# A nanobody interface with an actinomycete thioredoxin-like fold

## The starting interface

The target was a thioredoxin-like fold domain-containing protein from Actinomycetes, possibly a single domain of it, and the binder was a nanobody (VHH). All structures and binding outcomes described here were computed, not measured.

Target sequence: MRITVLAVPGCPHAPVVAERLSQALGDRDAEVERIEVEDLEQATRLGMTGSPTVLMDGVDPFAVPGAPASLSCRLYRGPDGRIDGAPSLAELRRVLGDRVPWTTAPLG

Starting nanobody: QVQLQESGGGLVQPGGSLRLSCAASGTAFRISALGWYRQAPGKERELVASITSTGRTNYAESVEGRFTISRDNVKNTLYLQMNSLKPEDTAMYYCRDDFYQSWGQGTQVTVSS

Co-folded model of the target and the binder:
């Protein structure tokens, strides 16, 4: 399973995503990569709707319908209603906990 | 704060072996793709070997069959076992964490008779 973190150069929240992903994954295996997104054309092509954007097998589990590609900071709402620059640990656990083990065939 | 510290370099004769280590702190080590790079004086830094978070490896052609990259996710340490060393392997060796795009300070490997 592959997780991609899309972020602008120097994004202060990309390291926060890494730390939270490590905790949320526990002992599960996943390949994680970071891609730096430097302009809007790249953001559009890769699907970054604000920095950072997290893709799980190419799909944004936090996608907002109609959200445009953007180089701006992305805002995430935590379970307590607070605004954060990265998905909360609880939300990452939820979206990873909803996924079948990495050996399951894709829906389709 | 990410810190990477290489060790294990030194002077060795051709045909000899060395094992490099890279201790990591302040990183989500287990989920990072990691690599060893090297740079000889006046040359560009080049990839030597890489290993993904799940253990898949890739090697430069010049070192394949002689070098082995490995990782210990309990000790947060990356290794490079270098066998059958040649004078052409002389370089400063750097550990890199791809996610944090961070480099260590390097450890010198010198292969000379």
């Amino acid at each position: 399973m592959r997780i991609t973190v899309l972020a602008v150069p120097g994004c202060p929240h990309a390291p926060v995503v890494a730390e939270r992903l490590s905790q949320a994954l526990g002992d599960r295996d996943a390949e994680v990569e970071r891609i730096e997104v430097e302009d809007l054309e790249q953001a559009t092509r890769l699907g970054m709707t604000g920095s950072p954007t997290v893709l799980m097998d190419g799909v944004d589990p936090f996608a907002v319908p109609g959200a445009p590609a953007s180089l701006s900071c992305r805002l995430y709402r935590g379970p307590d209603g607070r605004i954060d620059g990265a998905p909360s640990l609880a939300e990452l656990r939820r979206v990873l906990g909803d996924r079948v083990p990495w050996t399951t065939a894709p829906l389709g | 704060q990410v810190q990477l510290q290489e060790s294990g370099g030194g002077l060795v004769q051709p045909g000899g072996s060395l094992r490099l280590s890279c201790a990591a702190s302040g990183t989500a080590f287990r989920i990072s793709a990691l690599g060893w790079y090297r740079q000889a004086p006046g040359k560009e830094r080049e990839l030597v070997a890489s290993i993904t978070s799940t253990g898949r490896t890739n090697y430069a052609e010049s070192v394949e069959g002689r070098f082995t990259i490995s990782r210990d996710n309990v000790k947060n340490t990356l290794y490079l076992q270098m066998n059958s060393l040649k004078p052409e392997d002389t370089a400063m060796y750097y550990c890199r964490d791809d996610f944090y795009q961070s480099w260590g300070q390097g450890t010198q490997v010198t292969v000379s008779s």

Residues are numbered sequentially along each chain, without an antibody numbering scheme.

The starting nanobody lay across a target helix and the neighbouring strands. In CDR1, Ala28 and Ile31 rested on the helix, and Arg30 hydrogen-bonded to the backbone of target Ser22 and Gly26. In CDR2, Thr52, Ser53, Thr54 and Arg56 gathered around target Ala30 and Glu31. In CDR3, Phe99 spanned helix and strands, flanked by Tyr100 on target Pro15 and Gln101 on target Glu36. Each variant was built on, and compared with, the current lead.

## The helix face and its flanks

The first variant was I31V/Q101E. Ile31 had packed on target Ala18, Ser22 and Val32, and Gln101 on target Glu36. Upon these mutations, the complex was predicted to form far more readily, and the variant became the lead. Val31 kept the same partners. Glu101 formed a salt bridge with target Arg34 and a hydrogen bond to the Gly10 backbone, despite the like charge of Glu36 nearby. Binder Ala28 and Tyr100 also reached target Glu19. The salt bridge was a plausible source of the gain, although neither mutation was tested alone.

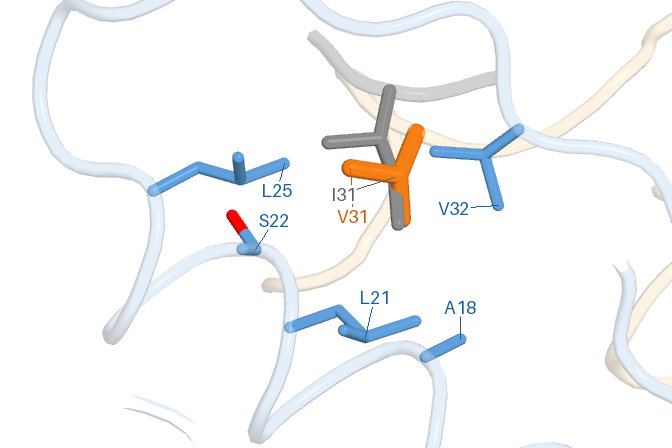
I31V among target Ala18, Ser22 and Val32, with the old side chain in gray, the new one in orange and target residues in blue. Only one of the repeated predictions is pictured each time, with dashes for its possible hydrogen bonds; the discussion ignores those that don't recur across predictions.

A28L/Y100T altered CDR1 Ala28, which lay against target Ala18 and Glu19, and CDR3 Tyr100, which packed on Pro15 and hydrogen-bonded to Glu19. In the calculations, the pair appeared to compromise binding severely, and no reliable pose emerged. Leucine may have crowded the helix, or threonine may have been too short to replace the phenol ring.

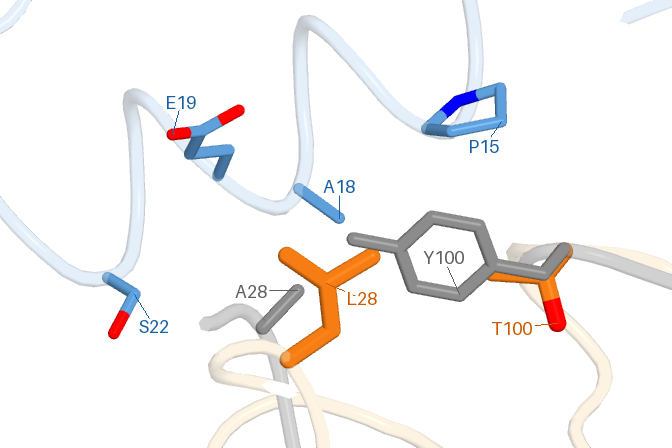
A28L/Y100T beside target Pro15, Ala18, Glu19 and Ser22.

T27K/T54F replaced CDR1 Thr27, whose backbone hydrogen-bonded to target Ser22, and CDR2 Thr54, which packed on and hydrogen-bonded to target Glu31. The pair was judged favourable for predicted binding and was carried forward. Lys27 lay against target Glu19, and Phe54 covered Glu31 without the hydrogen bond. A positive charge near an acid or a broader packing surface could each have helped.

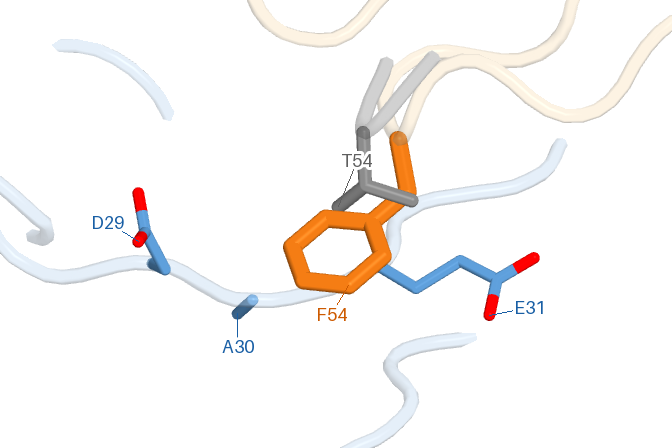
T54F next to target Asp29, Ala30 and Glu31.

F99E replaced the CDR3 ring that sat among target Val5, Ala14, Ala18, Val32 and Arg34. With this mutation, the modelled complex formed far less readily, and the nanobody could not be placed with confidence. The site was largely nonpolar, so a carboxylate probably sacrificed packing and was costly to bury, even with Arg34 close by.

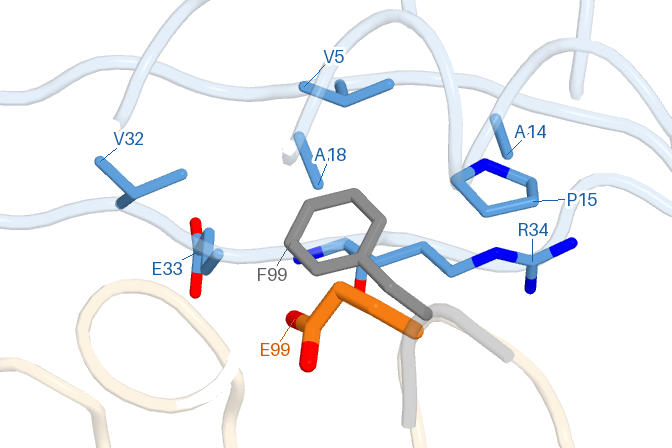
F99E, laid onto the earlier design's pose, among target Val5, Ala14, Ala18, Val32 and Arg34.

## The strand edge and adjoining loops

S53Q/E101D lengthened CDR2 Ser53, now hydrogen-bonded to the target Val32 backbone, and shortened Glu101, the partner of target Gly10 and Arg34. The calculations indicated a large loss of binding, with no dependable pose. Aspartate preserved the charge but may have lacked the reach, while glutamine may have been too long for the strand edge.

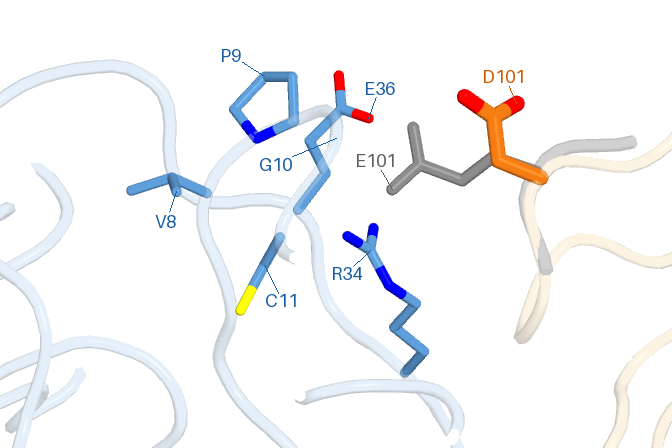
E101D, superposed on the earlier design's pose, near target Gly10, Arg34 and Glu36.

S53Y changed only the serine bonded to the target Val32 backbone. It was rated strongly unfavourable for predicted binding. Tyr53 found no stable partner, and binder Tyr100 lost its packing on target Glu19, although binder Arg30 gained contact with Ser22 and Leu25. A bulky ring was probably unable to approach the backbone as serine had.

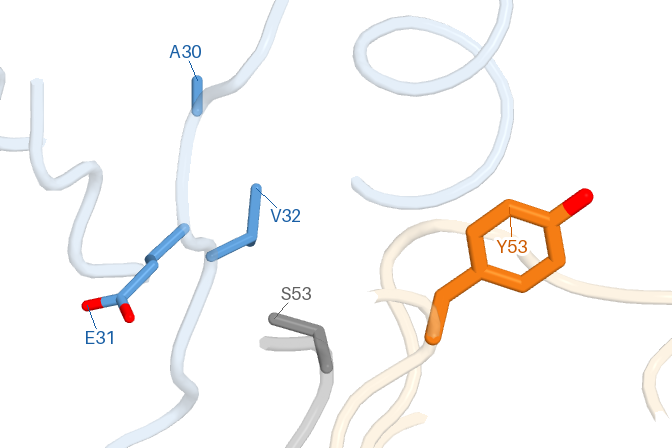
S53Y alongside target Ala30, Glu31 and Val32.

R30L/S53N changed the same serine together with CDR1 Arg30, which in the lead hydrogen-bonded to the backbone of target Gly26 and Arg28. Upon these mutations, the complex was predicted to form much less readily. Leu30 only grazed target Ser22, whereas Asn53 hydrogen-bonded to the backbone of target Ala30 and Val32. Losing the arginine's hold on the loop was a likely cost, but a penalty from asparagine could not be excluded.

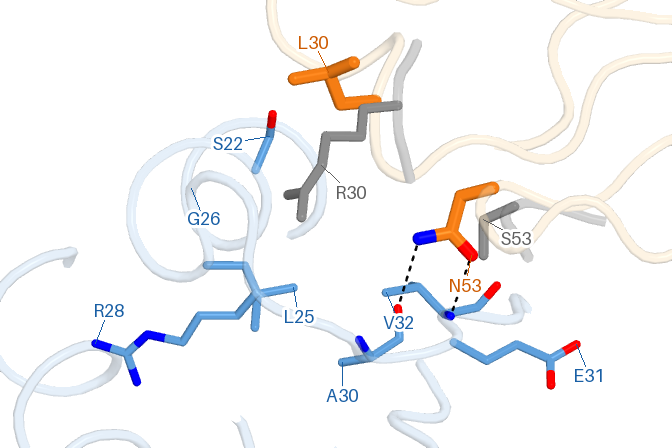
R30L/S53N with target Ser22, Gly26, Arg28, Ala30 and Val32.

R56S shortened CDR2 Arg56, which had initially formed a salt bridge with target Glu31 but had no persistent contact in the current lead. In the calculations, it appeared roughly neutral for binding and was not retained. Ser56 also made no lasting contact, suggesting that this position contributed little.

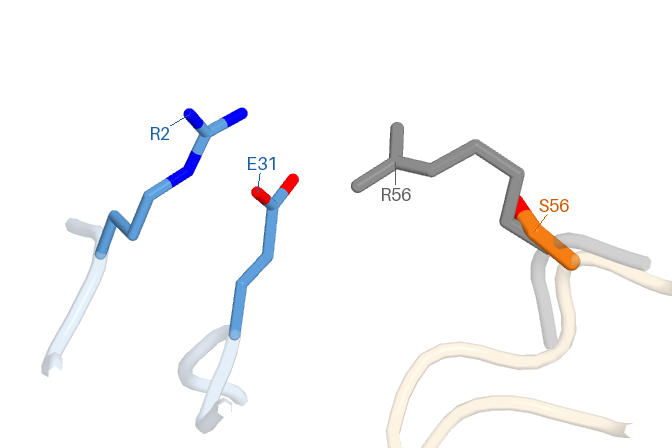
R56S near target Arg2 and Glu31.

## The helix–strand groove and its rims

V31L enlarged the CDR1 residue packed between target Ala18, Ser22 and Val32. It was judged about neutral for predicted binding, and the lead kept valine. Leu31 gave up target Ala18 but reached Leu21 and Leu25, while binder Arg30 exchanged its bond to the target Arg28 backbone for one to Ser22. The groove apparently accommodated either aliphatic side chain.

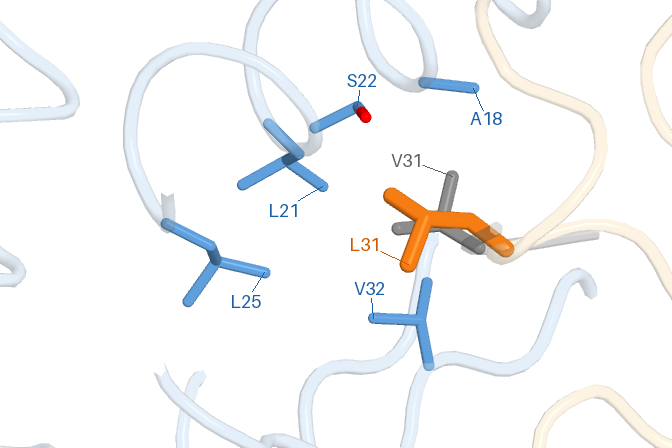
V31L among target Ala18, Leu21, Ser22, Leu25 and Val32.

R56W/E101R combined a mutation at the unengaged Arg56 with a charge reversal at Glu101, which paired with target Arg34. The modelled complex formed far less readily and had no well-defined pose. Arg101 would have faced the like charge of Arg34, a probable penalty, though the bulk of Trp56 may also have mattered.

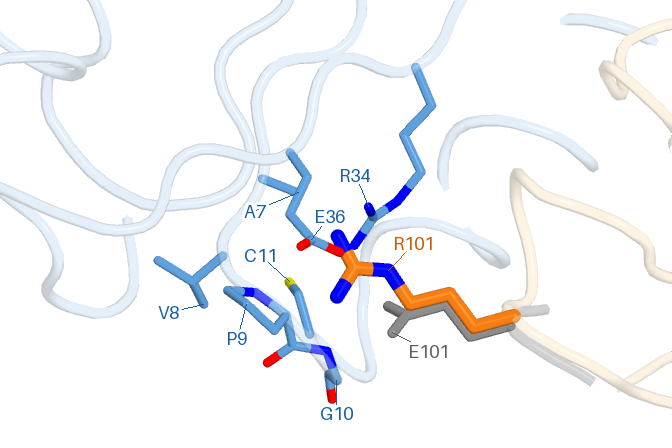
E101R, placed on the earlier design's pose, near target Gly10, Arg34 and Glu36.

F54W enlarged the CDR2 ring resting on target Glu31. In the calculations, it appeared to boost binding, and the variant became the lead. Trp54 retained Glu31 and extended over target Arg2, Val32 and Glu33. The larger indole probably gained by covering more of the strand surface, including the aliphatic stems of its charged residues.

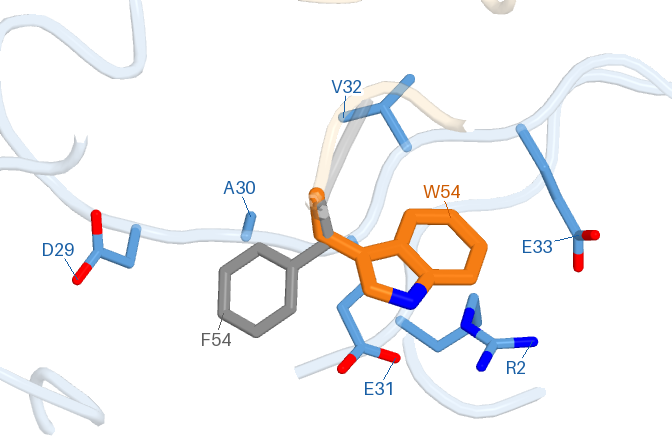
F54W against target Arg2, Glu31, Val32 and Glu33.

Y100K/E101T replaced adjacent CDR3 residues: Tyr100, on target Pro15 and Glu19, and Glu101, bonded to Gly10 and Arg34. The pair was rated highly detrimental to predicted binding and yielded no credible pose. Lysine might have complemented Glu19 but offered no ring to lay on proline, and threonine could not form the salt bridge.

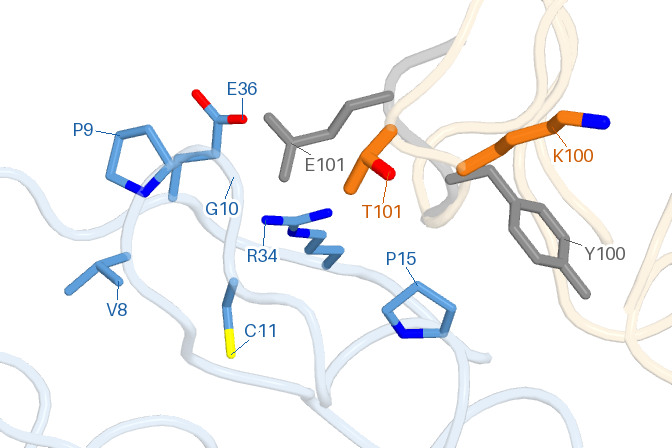
Y100K/E101T with target Gly10, Pro15, Arg34 and Glu36.

S53T/D98S added a methyl group to the serine bonded to the target Val32 backbone and changed CDR3 Asp98, which only brushed target Arg34. Upon these mutations, the complex was predicted to form far less readily. Thr53 hydrogen-bonded to target Glu31 instead, and binder Trp54 lost Arg2 and Glu33. Ser98 remained marginal. The branched threonine may have displaced CDR2, although removing the negative charge near Arg34 could also have contributed.

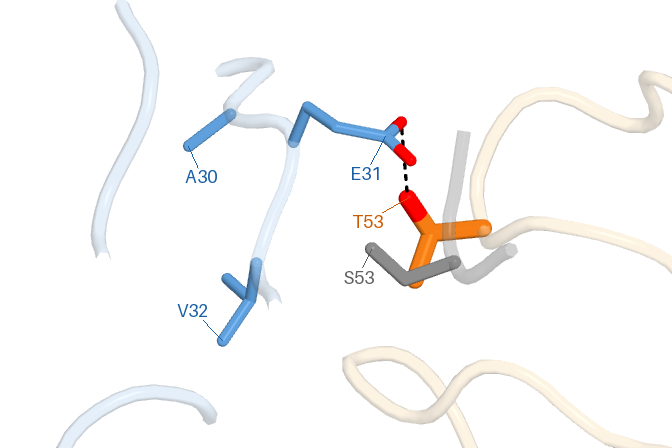
S53T beside target Ala30, Glu31 and Val32.

## The helix and the loops at either end

V31T/Y100I altered Val31, packed on target Ala18, Ser22 and Val32, and Tyr100, in contact with Pro15 and Glu19. The calculations pointed to greatly weakened binding, and the pose was uncertain. Threonine would have put a hydroxyl into a mostly nonpolar groove, and isoleucine could not reproduce the tyrosine's hydrogen bond. Either could have been responsible.

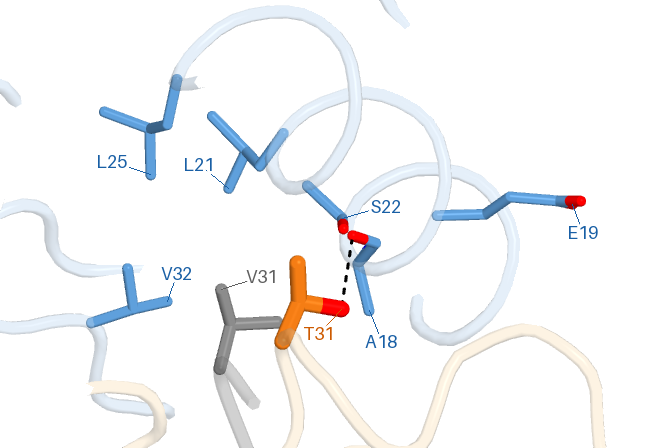
V31T among target Ala18, Ser22 and Val32.

K27L/A28G changed CDR1 Lys27, which lay on target Glu19, and Ala28, which touched Ala18 and Glu19. The pair was judged unfavourable for predicted binding. Leu27 still packed on Glu19 and made a backbone hydrogen bond to target Ser22, but Gly28 only skimmed the helix, and binder Trp54 lost target Arg2. The missing methyl group, a more flexible loop or the lost positive charge might have explained the decline.

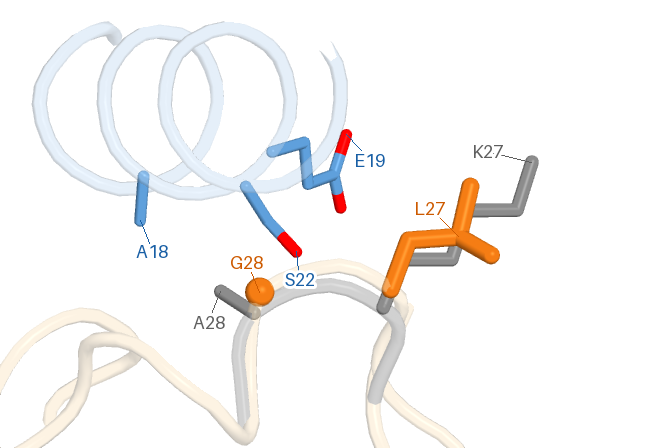
K27L/A28G facing target Ala18, Glu19 and Ser22.

R30Y/S53G replaced residues that hydrogen-bonded to target backbone, Arg30 at Gly26 and Arg28, and Ser53 at Val32. With these mutations, the modelled complex formed much less readily, and no trustworthy pose was obtained. Tyrosine was probably a poor substitute for the guanidinium group, and glycine had no hydroxyl to offer the strand.

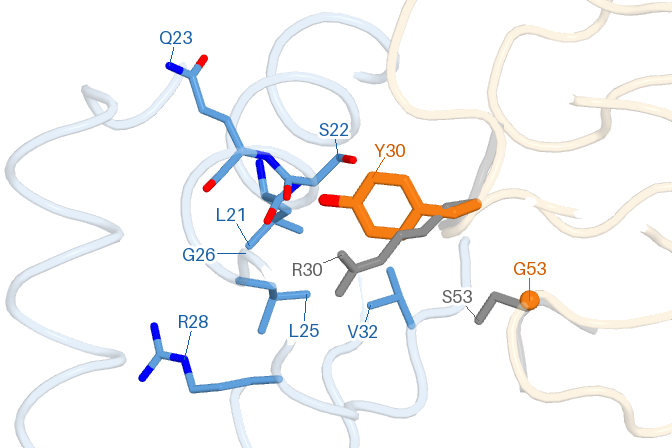
R30Y/S53G, overlaid on the earlier design's pose, near target Gly26, Arg28 and Val32.

E101W changed only the glutamate bonded to target Gly10 and Arg34. In the calculations, it appeared to compromise binding severely and left the pose unresolved. The bulky, uncharged indole presumably could not replace the carboxylate's interactions at this polar site.

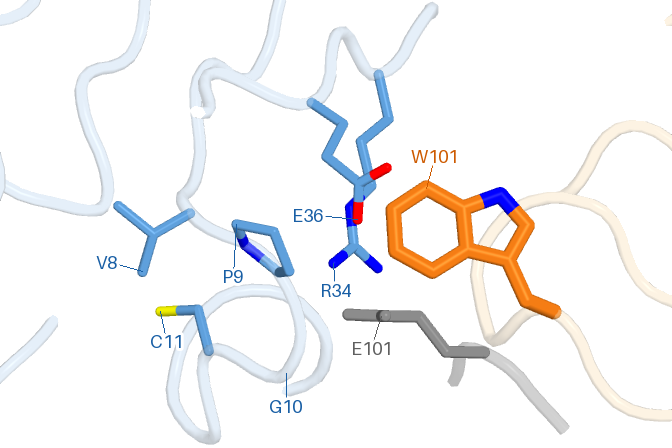
E101W near target Gly10, Arg34 and Glu36.

## The resulting design and the target's preferences

The best design overall was the lead established by F54W, carrying T27K/I31V/T54W/Q101E relative to the start. Its interface was modelled with confidence, and it was predicted to bind far better than the starting nanobody.

Final nanobody: QVQLQESGGGLVQPGGSLRLSCAASGKAFRVSALGWYRQAPGKERELVASITSWGRTNYAESVEGRFTISRDNVKNTLYLQMNSLKPEDTAMYYCRDDFYESWGQGTQVTVSS

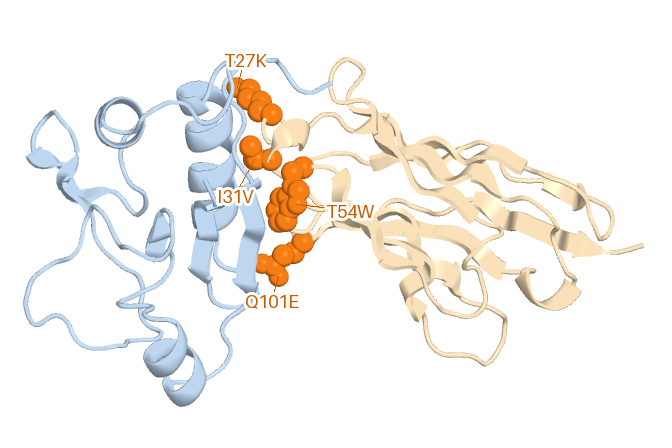
The whole final complex, with the target in pale blue, the nanobody in pale orange and side chains that differ from the start as orange spheres.

The predictions favoured a nonpolar centre, with binder Phe99 between the target's helix and strands and an aliphatic residue, valine or leucine, at binder position 31. They also favoured a large aromatic at binder position 54, with tryptophan on the strand surface preferred to phenylalanine. Around this centre, they favoured Glu101 facing target Arg34 and Gly10, and a small hydroxyl-bearing Ser53 against the Val32 backbone.

Binder Arg30 on the loop after the helix, and Lys27, Ala28 and Tyr100 on the helix itself, were also best retained, although they were changed only in paired mutations. Binder position 56 tolerated serine. The clearest features to avoid, each isolated by a single mutation, were an acid at binder position 99, a bulky ring at 53 and a large uncharged residue in place of Glu101.